The target is the flagellar export protein FliJ from Alphaproteobacteria: MTLIPRKQAAQLQTLVGIKRQKAEQDMLSLQMEVRRIEAEIAAISENLKALDRTGEEYDGASLARRHGAVERMIAEIDRRKAELAARQAELAAAREALKRVMHSEDRISDL

The starting antibody Fv, with its heavy (H:) and light (L:) chains each numbered sequentially: VH: QITLKESGPTLVKPTQTLTLTCTVSGFSLNDDNDHWIRQPPGKALEWLGVIFRLGLTNYNAAFMSRLTITKDNSKNQVVLTMNNMDPVDTATYYCARSYGYSLSLFYWGQGTLVTVSS VL: DIQMTQSPSSLSASVGDRVTITCKASQDVSFLLAWYQQKPGKAPKLLIYDASNRYTGVPDRFSGSGYGTDFTFTISSLQPEDIATYFCQQIYGAQLTFGQGTKLEIK

Predicted structure:
Amino acid sequence: MTLIPRKQAAQLQTLVGIKRQKAEQDMLSLQMEVRRIEAEIAAISENLKALDRTGEEYDGASLARRHGAVERMIAEIDRRKAELAARQAELAAAREALKRVMHSEDRISDL
Amino acid sequence: QITLKESGPTLVKPTQTLTLTCTVSGFSLNDDNDHWIRQPPGKALEWLGVIFRLGLTNYNAAFMSRLTITKDNSKNQVVLTMNNMDPVDTATYYCARSYGYSLSLFYWGQGTLVTVSS
Amino acid sequence: DIQMTQSPSSLSASVGDRVTITCKASQDVSFLLAWYQQKPGKAPKLLIYDASNRYTGVPDRFSGSGYGTDFTFTISSLQPEDIATYFCQQIYGAQLTFGQGTKLEIK
């Protein structure tokens, strides 16, 4: 194909550099969100384990409160697991975008 | 209440490019993702792709070579572009929206039938 | 790609019957599965998300269950307005694949 004039080549290198920075920022932001959600799930899971120990339960009100708390914690875990999957799908897209911009940079560097 | 509406041509000739616009009305969170789905007459739903809140996209692998999804947040519009249309691409095209916390499709447009024929 | 296989592909039942539709994933999708109803000539609408959660306004006769690869959608007492095609969709991966659908008819 035709050679790219020097001025257009320099402009293209600048544009690709900006795209790389954005792709890296998007990926980092999503990685941090994934880690935050994982930590939240882990924290709720620890609270759930604390309630699951065999204790002495002598009345129906105490048992009902424990059952309600467990149900709420399970629902919170499930909600966050669904959010985690959505963020992981977005993170996968960010990784592919970064791979594409890095390949573009390699091709431009060979000019 | 969120409302989605597809707009664009209903007839396209083979090899032409289809462009459909989904206009989102009502309250919208920045954390929502927008999808395109199609359904050939009498056949199953086929997921085409998603555009996420940050503008990242993921496409059905079978279509990724000719499919582009873009969005304009200032106009609340999501645009599907599909190159090199063929009669087998005749289908009803839907836009749909998921929340940022789930990829389930909570809101659907009414759909628009696109016929591809000579 | 995660393939979703629905059974049966079509079903005929009487008003009041209990209807069961199954969806099998080719790999583990956790609880991340949705069920949609599509009435003739209409857009689909969400009934069940995250395997077992009824969406707002969905009647109690609709329910879902399952985890991993095997999922079940149940109509406890079929009504005439339930004539539709039902689709499952896995929402676990980046490729959000649908099942092929189950067409439900009233006898």

Every structure and outcome here comes from a computer prediction, and none has been confirmed by experiment.

The first trial pairs H:Y101V with L:L32G. H:Tyr101 rests against the target's Glu83, their backbones sharing a hydrogen bond, while L:Leu32 sits on Ala82 (residues without a prefix are always the target's). Predicted binding is much weaker, and no reliable binding arrangement emerges. Both mutations remove side-chain bulk, so either could cost useful packing. The starting sequence remains the working design.

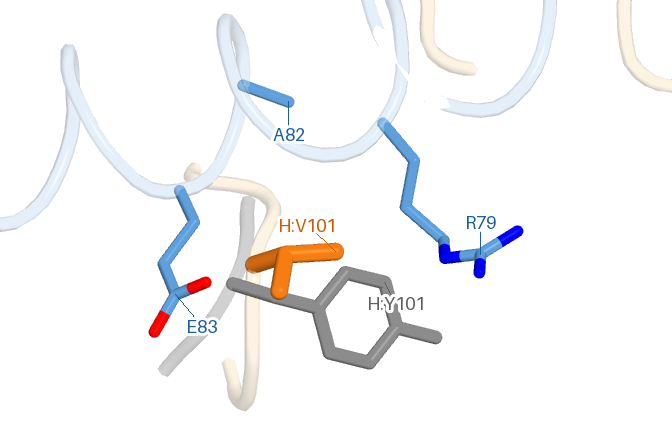
H:Y101V near Arg79, Ala82 and Glu83, with the old side chain in gray, the new one in orange and target residues in blue. In every panel, a dashed line is a polar contact in that particular model; the discussion ignores those that don't recur across predictions.

Next come H:R53Y, L:L32Y and L:D50F. H:Arg53 forms salt bridges with Glu33 and Glu90, though it also lies near the positive Arg87. L:Leu32 covers Ala82, which L:Asp50 only grazes. The variant scores far below the working design and cannot be placed with confidence. Lost charge pairing and crowding around Ala82 are both plausible causes.

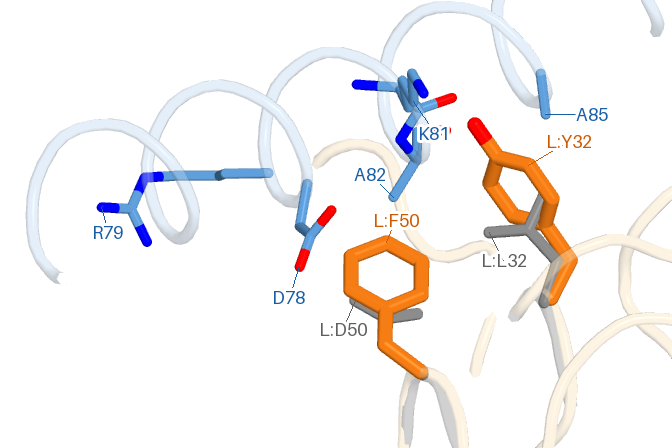
L:L32Y and L:D50F, overlaid on the earlier pose beside Asp78, Lys81 and Ala82.

The third trial combines H:Y101D and L:F31Q, replacing the tyrosine on Glu83 and a phenylalanine that lies across Asp78, Lys81 and Ala82. The pair is predicted to boost binding and enters the working design. H:Asp101 keeps both the packing and the backbone bond with Glu83, so neither requires a ring. L:Gln31 lies against Asp78 and Lys81 and hydrogen-bonds to the Asp78 backbone, while the framework residue L:Tyr67 gains a hydrogen bond to Lys81. A polar amide may suit this charged patch better than phenylalanine, although the two mutations' effects cannot be separated.

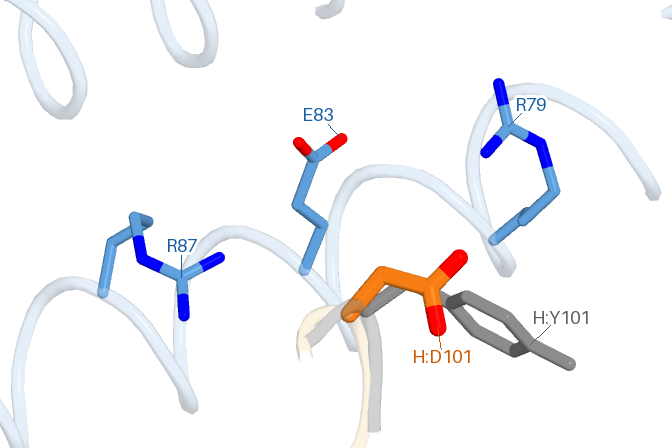
H:Y101D with Arg79, Glu83 and Arg87.

H:N58I and L-to-aromatic swap H:L103Y alter an asparagine that hydrogen-bonds to the Ala89 backbone and a leucine seated on Ala86. The modelled interaction gets much weaker, with no dependable pose. Isoleucine's side chain cannot make that hydrogen bond, and tyrosine may be too large for the space over Ala86.

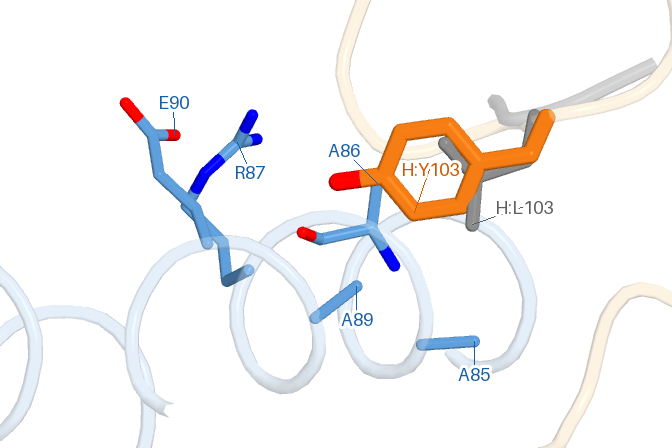
H:L103Y, superimposed on the earlier pose near Ala85, Ala86 and Ala89.

The fifth trial tries H:L103V at the same Ala86 contact, along with L:S30E at a serine that brushes Lys81. This variant underperforms badly in silico, and its placement is uncertain. Valine may be too short to reach Ala86, and any attraction between the new glutamate and Lys81 evidently fails to rescue the pair.

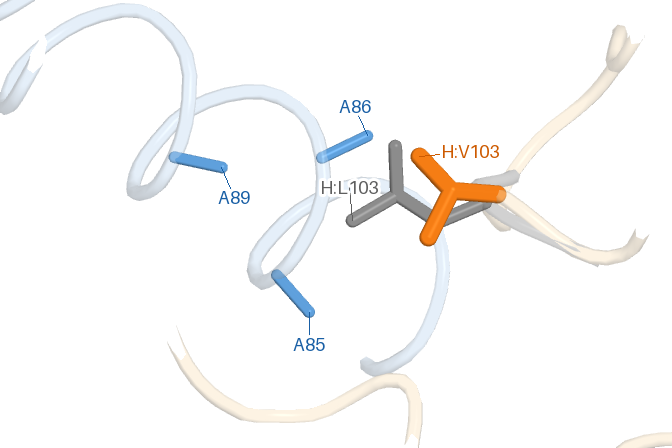
H:L103V, overlaid on the earlier pose with Ala85, Ala86 and Ala89.

H:L56Y, on its own, replaces a leucine lying against Ala93 and Ala94. Predicted binding is stronger, and the mutation is carried forward. The tyrosine keeps both alanine contacts, extends to Ala97 and Asp26, and hydrogen-bonds to Asp26. Nearby, H:Arg53 now presses against Glu90, and H:Leu54 gains contact with Asp26 and a backbone hydrogen bond to Glu90. Tyrosine probably works because its ring covers the small alanine side chains while its hydroxyl reaches a polar partner.

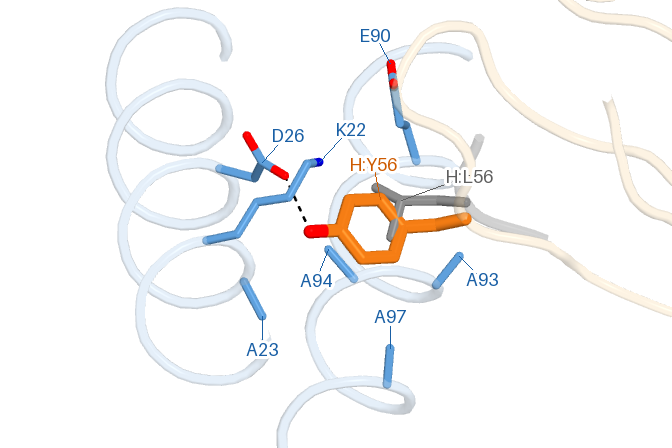
H:L56Y among Asp26, Ala93, Ala94 and Ala97.

H:F52V changes the phenylalanine that spans Ala89, Glu90 and Ala93. This single mutation is predicted to diminish binding sharply, leaving no trustworthy pose. A short, branched valine probably cannot cover the stretch of helix that the flat ring does.

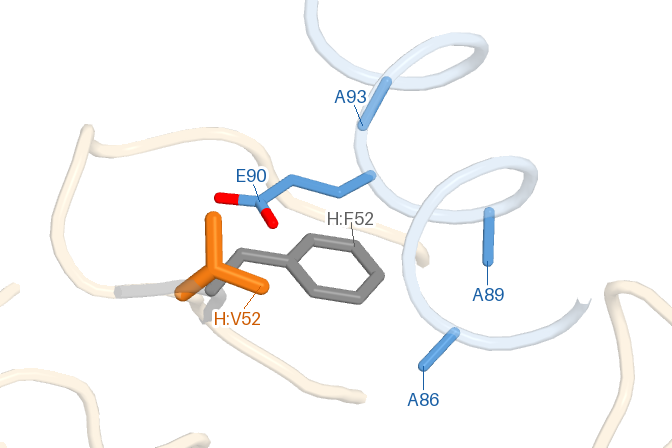
H:F52V, placed on the earlier pose beside Ala89, Glu90 and Ala93.

The eighth trial brings together H:R53Y, H:Y56R and H:T57E. H:Arg53 pairs with Glu33 and Glu90, H:Tyr56 links Asp26 to the alanine patch, and H:Thr57 skims Ala93. The result scores far below the working design. The antibody adopts a different pose, with H:Tyr53 just reaching Gln25, H:Arg56 touching and hydrogen-bonding to Ser29, and H:Glu57 finding no consistent partner. Losing the salt bridges and the ring on the alanines together probably undermines the earlier arrangement.

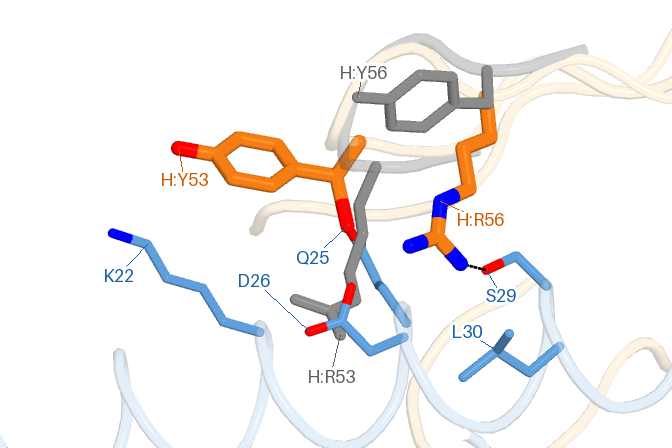
H:Y56R and H:R53Y near Gln25, Asp26 and Ser29, with the old binder overlaid on the new pose.

H:Y56D puts an aspartate in place of the tyrosine that contacts Asp26, Ala93, Ala94 and Ala97. The modelled interaction gets far weaker, and the antibody has no convincing placement. Aspartate offers little surface to the alanines and would bring a negative charge toward Asp26, which likely compounds the loss.

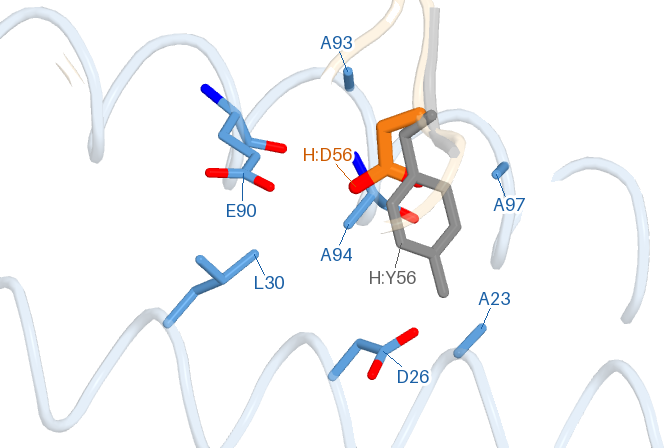
H:Y56D, superimposed on the earlier pose with Asp26, Ala93, Ala94 and Ala97.

The tenth trial exchanges two leucines through H:L54M and L:L32N. H:Leu54 touches Asp26, Leu30 and Glu90, and L:Leu32 rests on Ala82. Predicted binding is much weaker. H:Met54 retains Asp26, Leu30 and the backbone bond to Glu90, though it no longer packs against that glutamate. L:Asn32 makes only glancing contact with Lys81, Ala82 and Ala85. Losing the nonpolar cover on Ala82 is a reasonable explanation, but the methionine may contribute too.

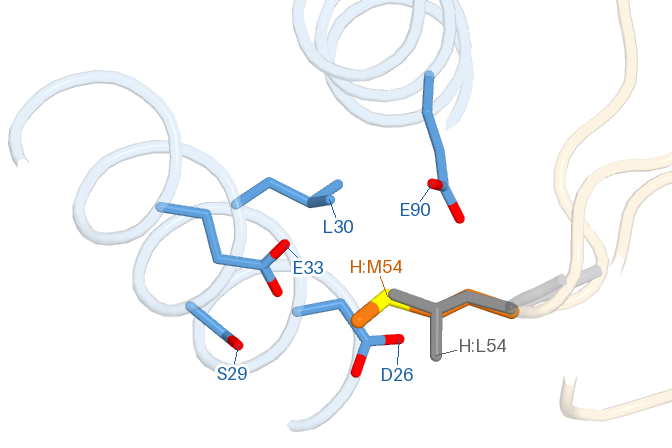
H:L54M with Asp26, Leu30, Glu33 and Glu90.

H:Y56E and H:G100Q change the tyrosine between Asp26 and the alanines, plus a glycine whose backbone hydrogen-bonds to Arg87. The pair underperforms by a wide margin in silico and yields no reliable complex. Glutamate may meet the same charge problem as aspartate at H:56, and glutamine may not fit where there was no side chain.

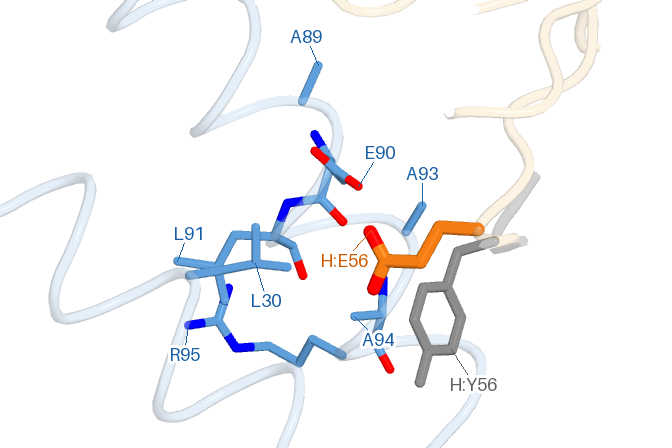
H:Y56E, overlaid on the earlier pose near Leu30, Glu90, Ala93 and Ala94.

L:L32H changes only the leucine on Ala82. It is predicted to diminish binding greatly. The histidine lies against Ala85 instead, and L:Gln31 loses its packing with Asp78. H:Asp101 regains the backbone bond to Glu83, which had lapsed with H:L56Y, but that does not compensate. The result suggests that leucine's shape and nonpolar character suit Ala82, in line with the glycine, tyrosine and asparagine variants.

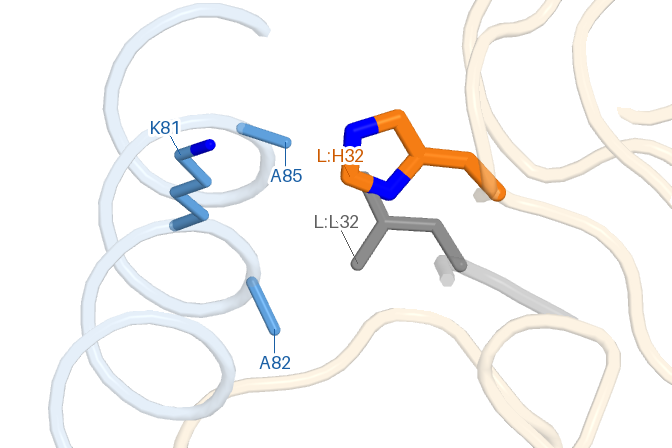
L:L32H beside Lys81, Ala82 and Ala85.

The thirteenth trial combines H:F52Y, at the ring over Ala89, Glu90 and Ala93, with H:L54R, at the leucine against Asp26, Leu30 and Glu90. It scores below the working design. Both new residues keep those contacts, and H:Arg54 adds salt bridges to Glu33 and Glu90, while H:Arg53 loses its packing against Glu90. The contacts do not clearly explain the decline, though adjacent arginines may compete for the same glutamates.

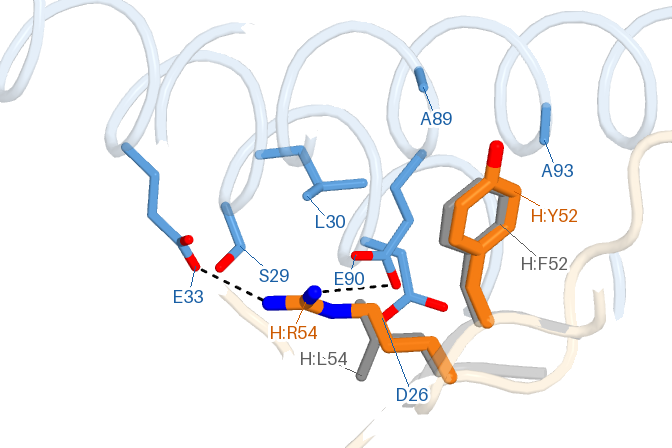
H:L54R and H:F52Y with Asp26, Leu30, Glu33, Glu90 and Ala93.

H:G100A, L:I91V and L:A94P arrive together. H:Gly100 bonds to Arg87 through its backbone, L:Ile91 lightly touches Ala85, and L:Ala94 has no lasting target contact. The trio outperforms the working design in silico and is kept. Contacts at all three positions are unchanged. Elsewhere, H:Asp101 recovers its backbone bond with Glu83, and H:Leu54 loses its own with Glu90. That exchange does not obviously explain the gain. Alanine and proline might steady their loops, but no single mutation can take the credit.

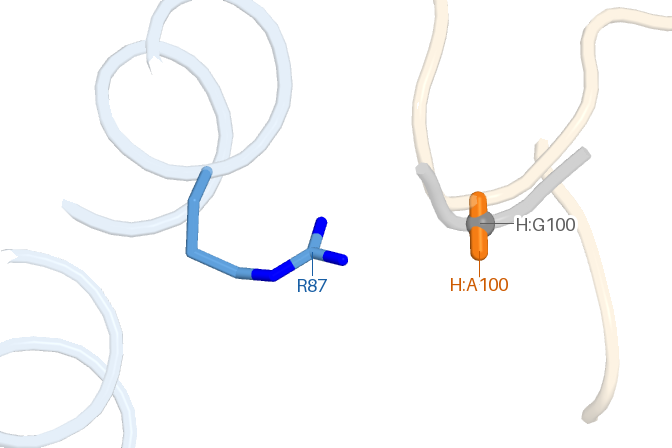
H:G100A next to Arg87.

The fifteenth trial introduces H:L54T, H:Y56K and H:S102Y. H:Leu54 lies on Asp26 and Leu30, H:Tyr56 joins Asp26 to the alanine patch, and H:Ser102 grazes Ala82 and Ala86. The modelled interaction gets much weaker, with no credible pose to inspect. Threonine and lysine may give up nonpolar packing, while the added tyrosine could crowd the helix.

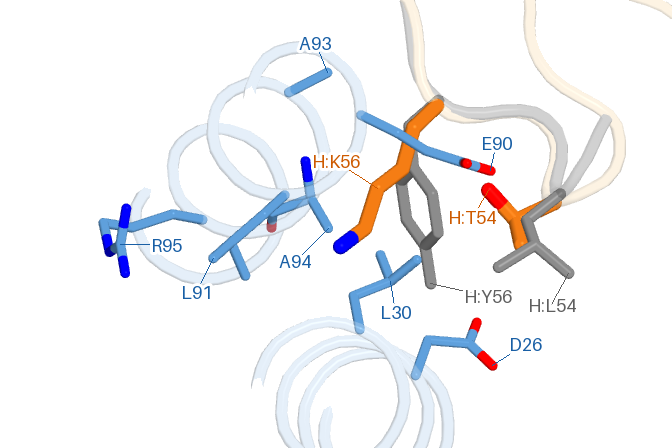
H:Y56K and H:L54T, placed on the earlier pose near Asp26, Leu30, Ala93 and Ala94.

The best design overall comes from the fourteenth trial and carries H:L56Y, H:G100A, H:Y101D, L:F31Q, L:I91V and L:A94P. Its predicted binding is far stronger than that of the starting antibody, and its interface is modelled with confidence.

Its sequence is: VH: QITLKESGPTLVKPTQTLTLTCTVSGFSLNDDNDHWIRQPPGKALEWLGVIFRLGYTNYNAAFMSRLTITKDNSKNQVVLTMNNMDPVDTATYYCARSYADSLSLFYWGQGTLVTVSS VL: DIQMTQSPSSLSASVGDRVTITCKASQDVSQLLAWYQQKPGKAPKLLIYDASNRYTGVPDRFSGSGYGTDFTFTISSLQPEDIATYFCQQVYGPQLTFGQGTKLEIK

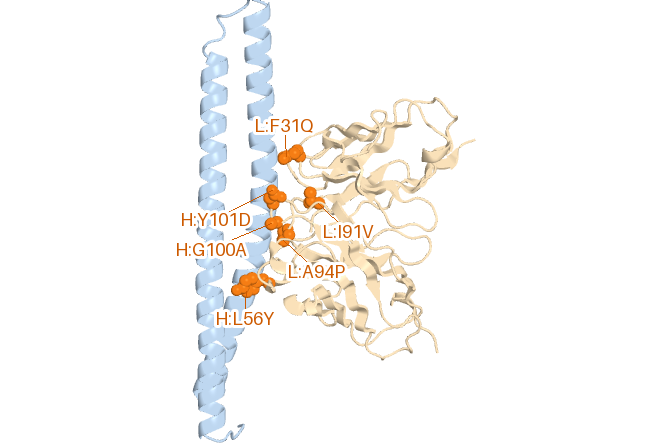
The whole final complex, with FliJ in pale blue, the antibody in pale orange and the side chains that differ from the start as orange spheres.

Against this helical surface of alanines and charged residues, the predictions favor nonpolar cover for the alanines and polar partners around them. The clearest evidence, from single mutations, supports an aromatic ring at H:52 over Ala89 and Ala93, a tyrosine at H:56 reaching from Ala93, Ala94 and Ala97 to Asp26, and a leucine at L:32 on Ala82.

Combined mutations give less direct support for keeping H:Arg53 between Glu33 and Glu90, H:Leu54 on Leu30, H:Leu103 on Ala86, and an asparagine at H:58. They also favor a small residue at H:100 and aspartate at H:101, whose backbones bond to Arg87 and Glu83, and glutamine at L:31 beside Asp78, with L:Tyr67 bonding to Lys81.

The predictions argue against putting a charge at H:56, shrinking H:Phe52 or replacing the interface leucines at L:32, H:54 and H:103. They also caution against judging a mutation by its new bonds alone, since a variant can gain salt bridges and still have weaker predicted binding.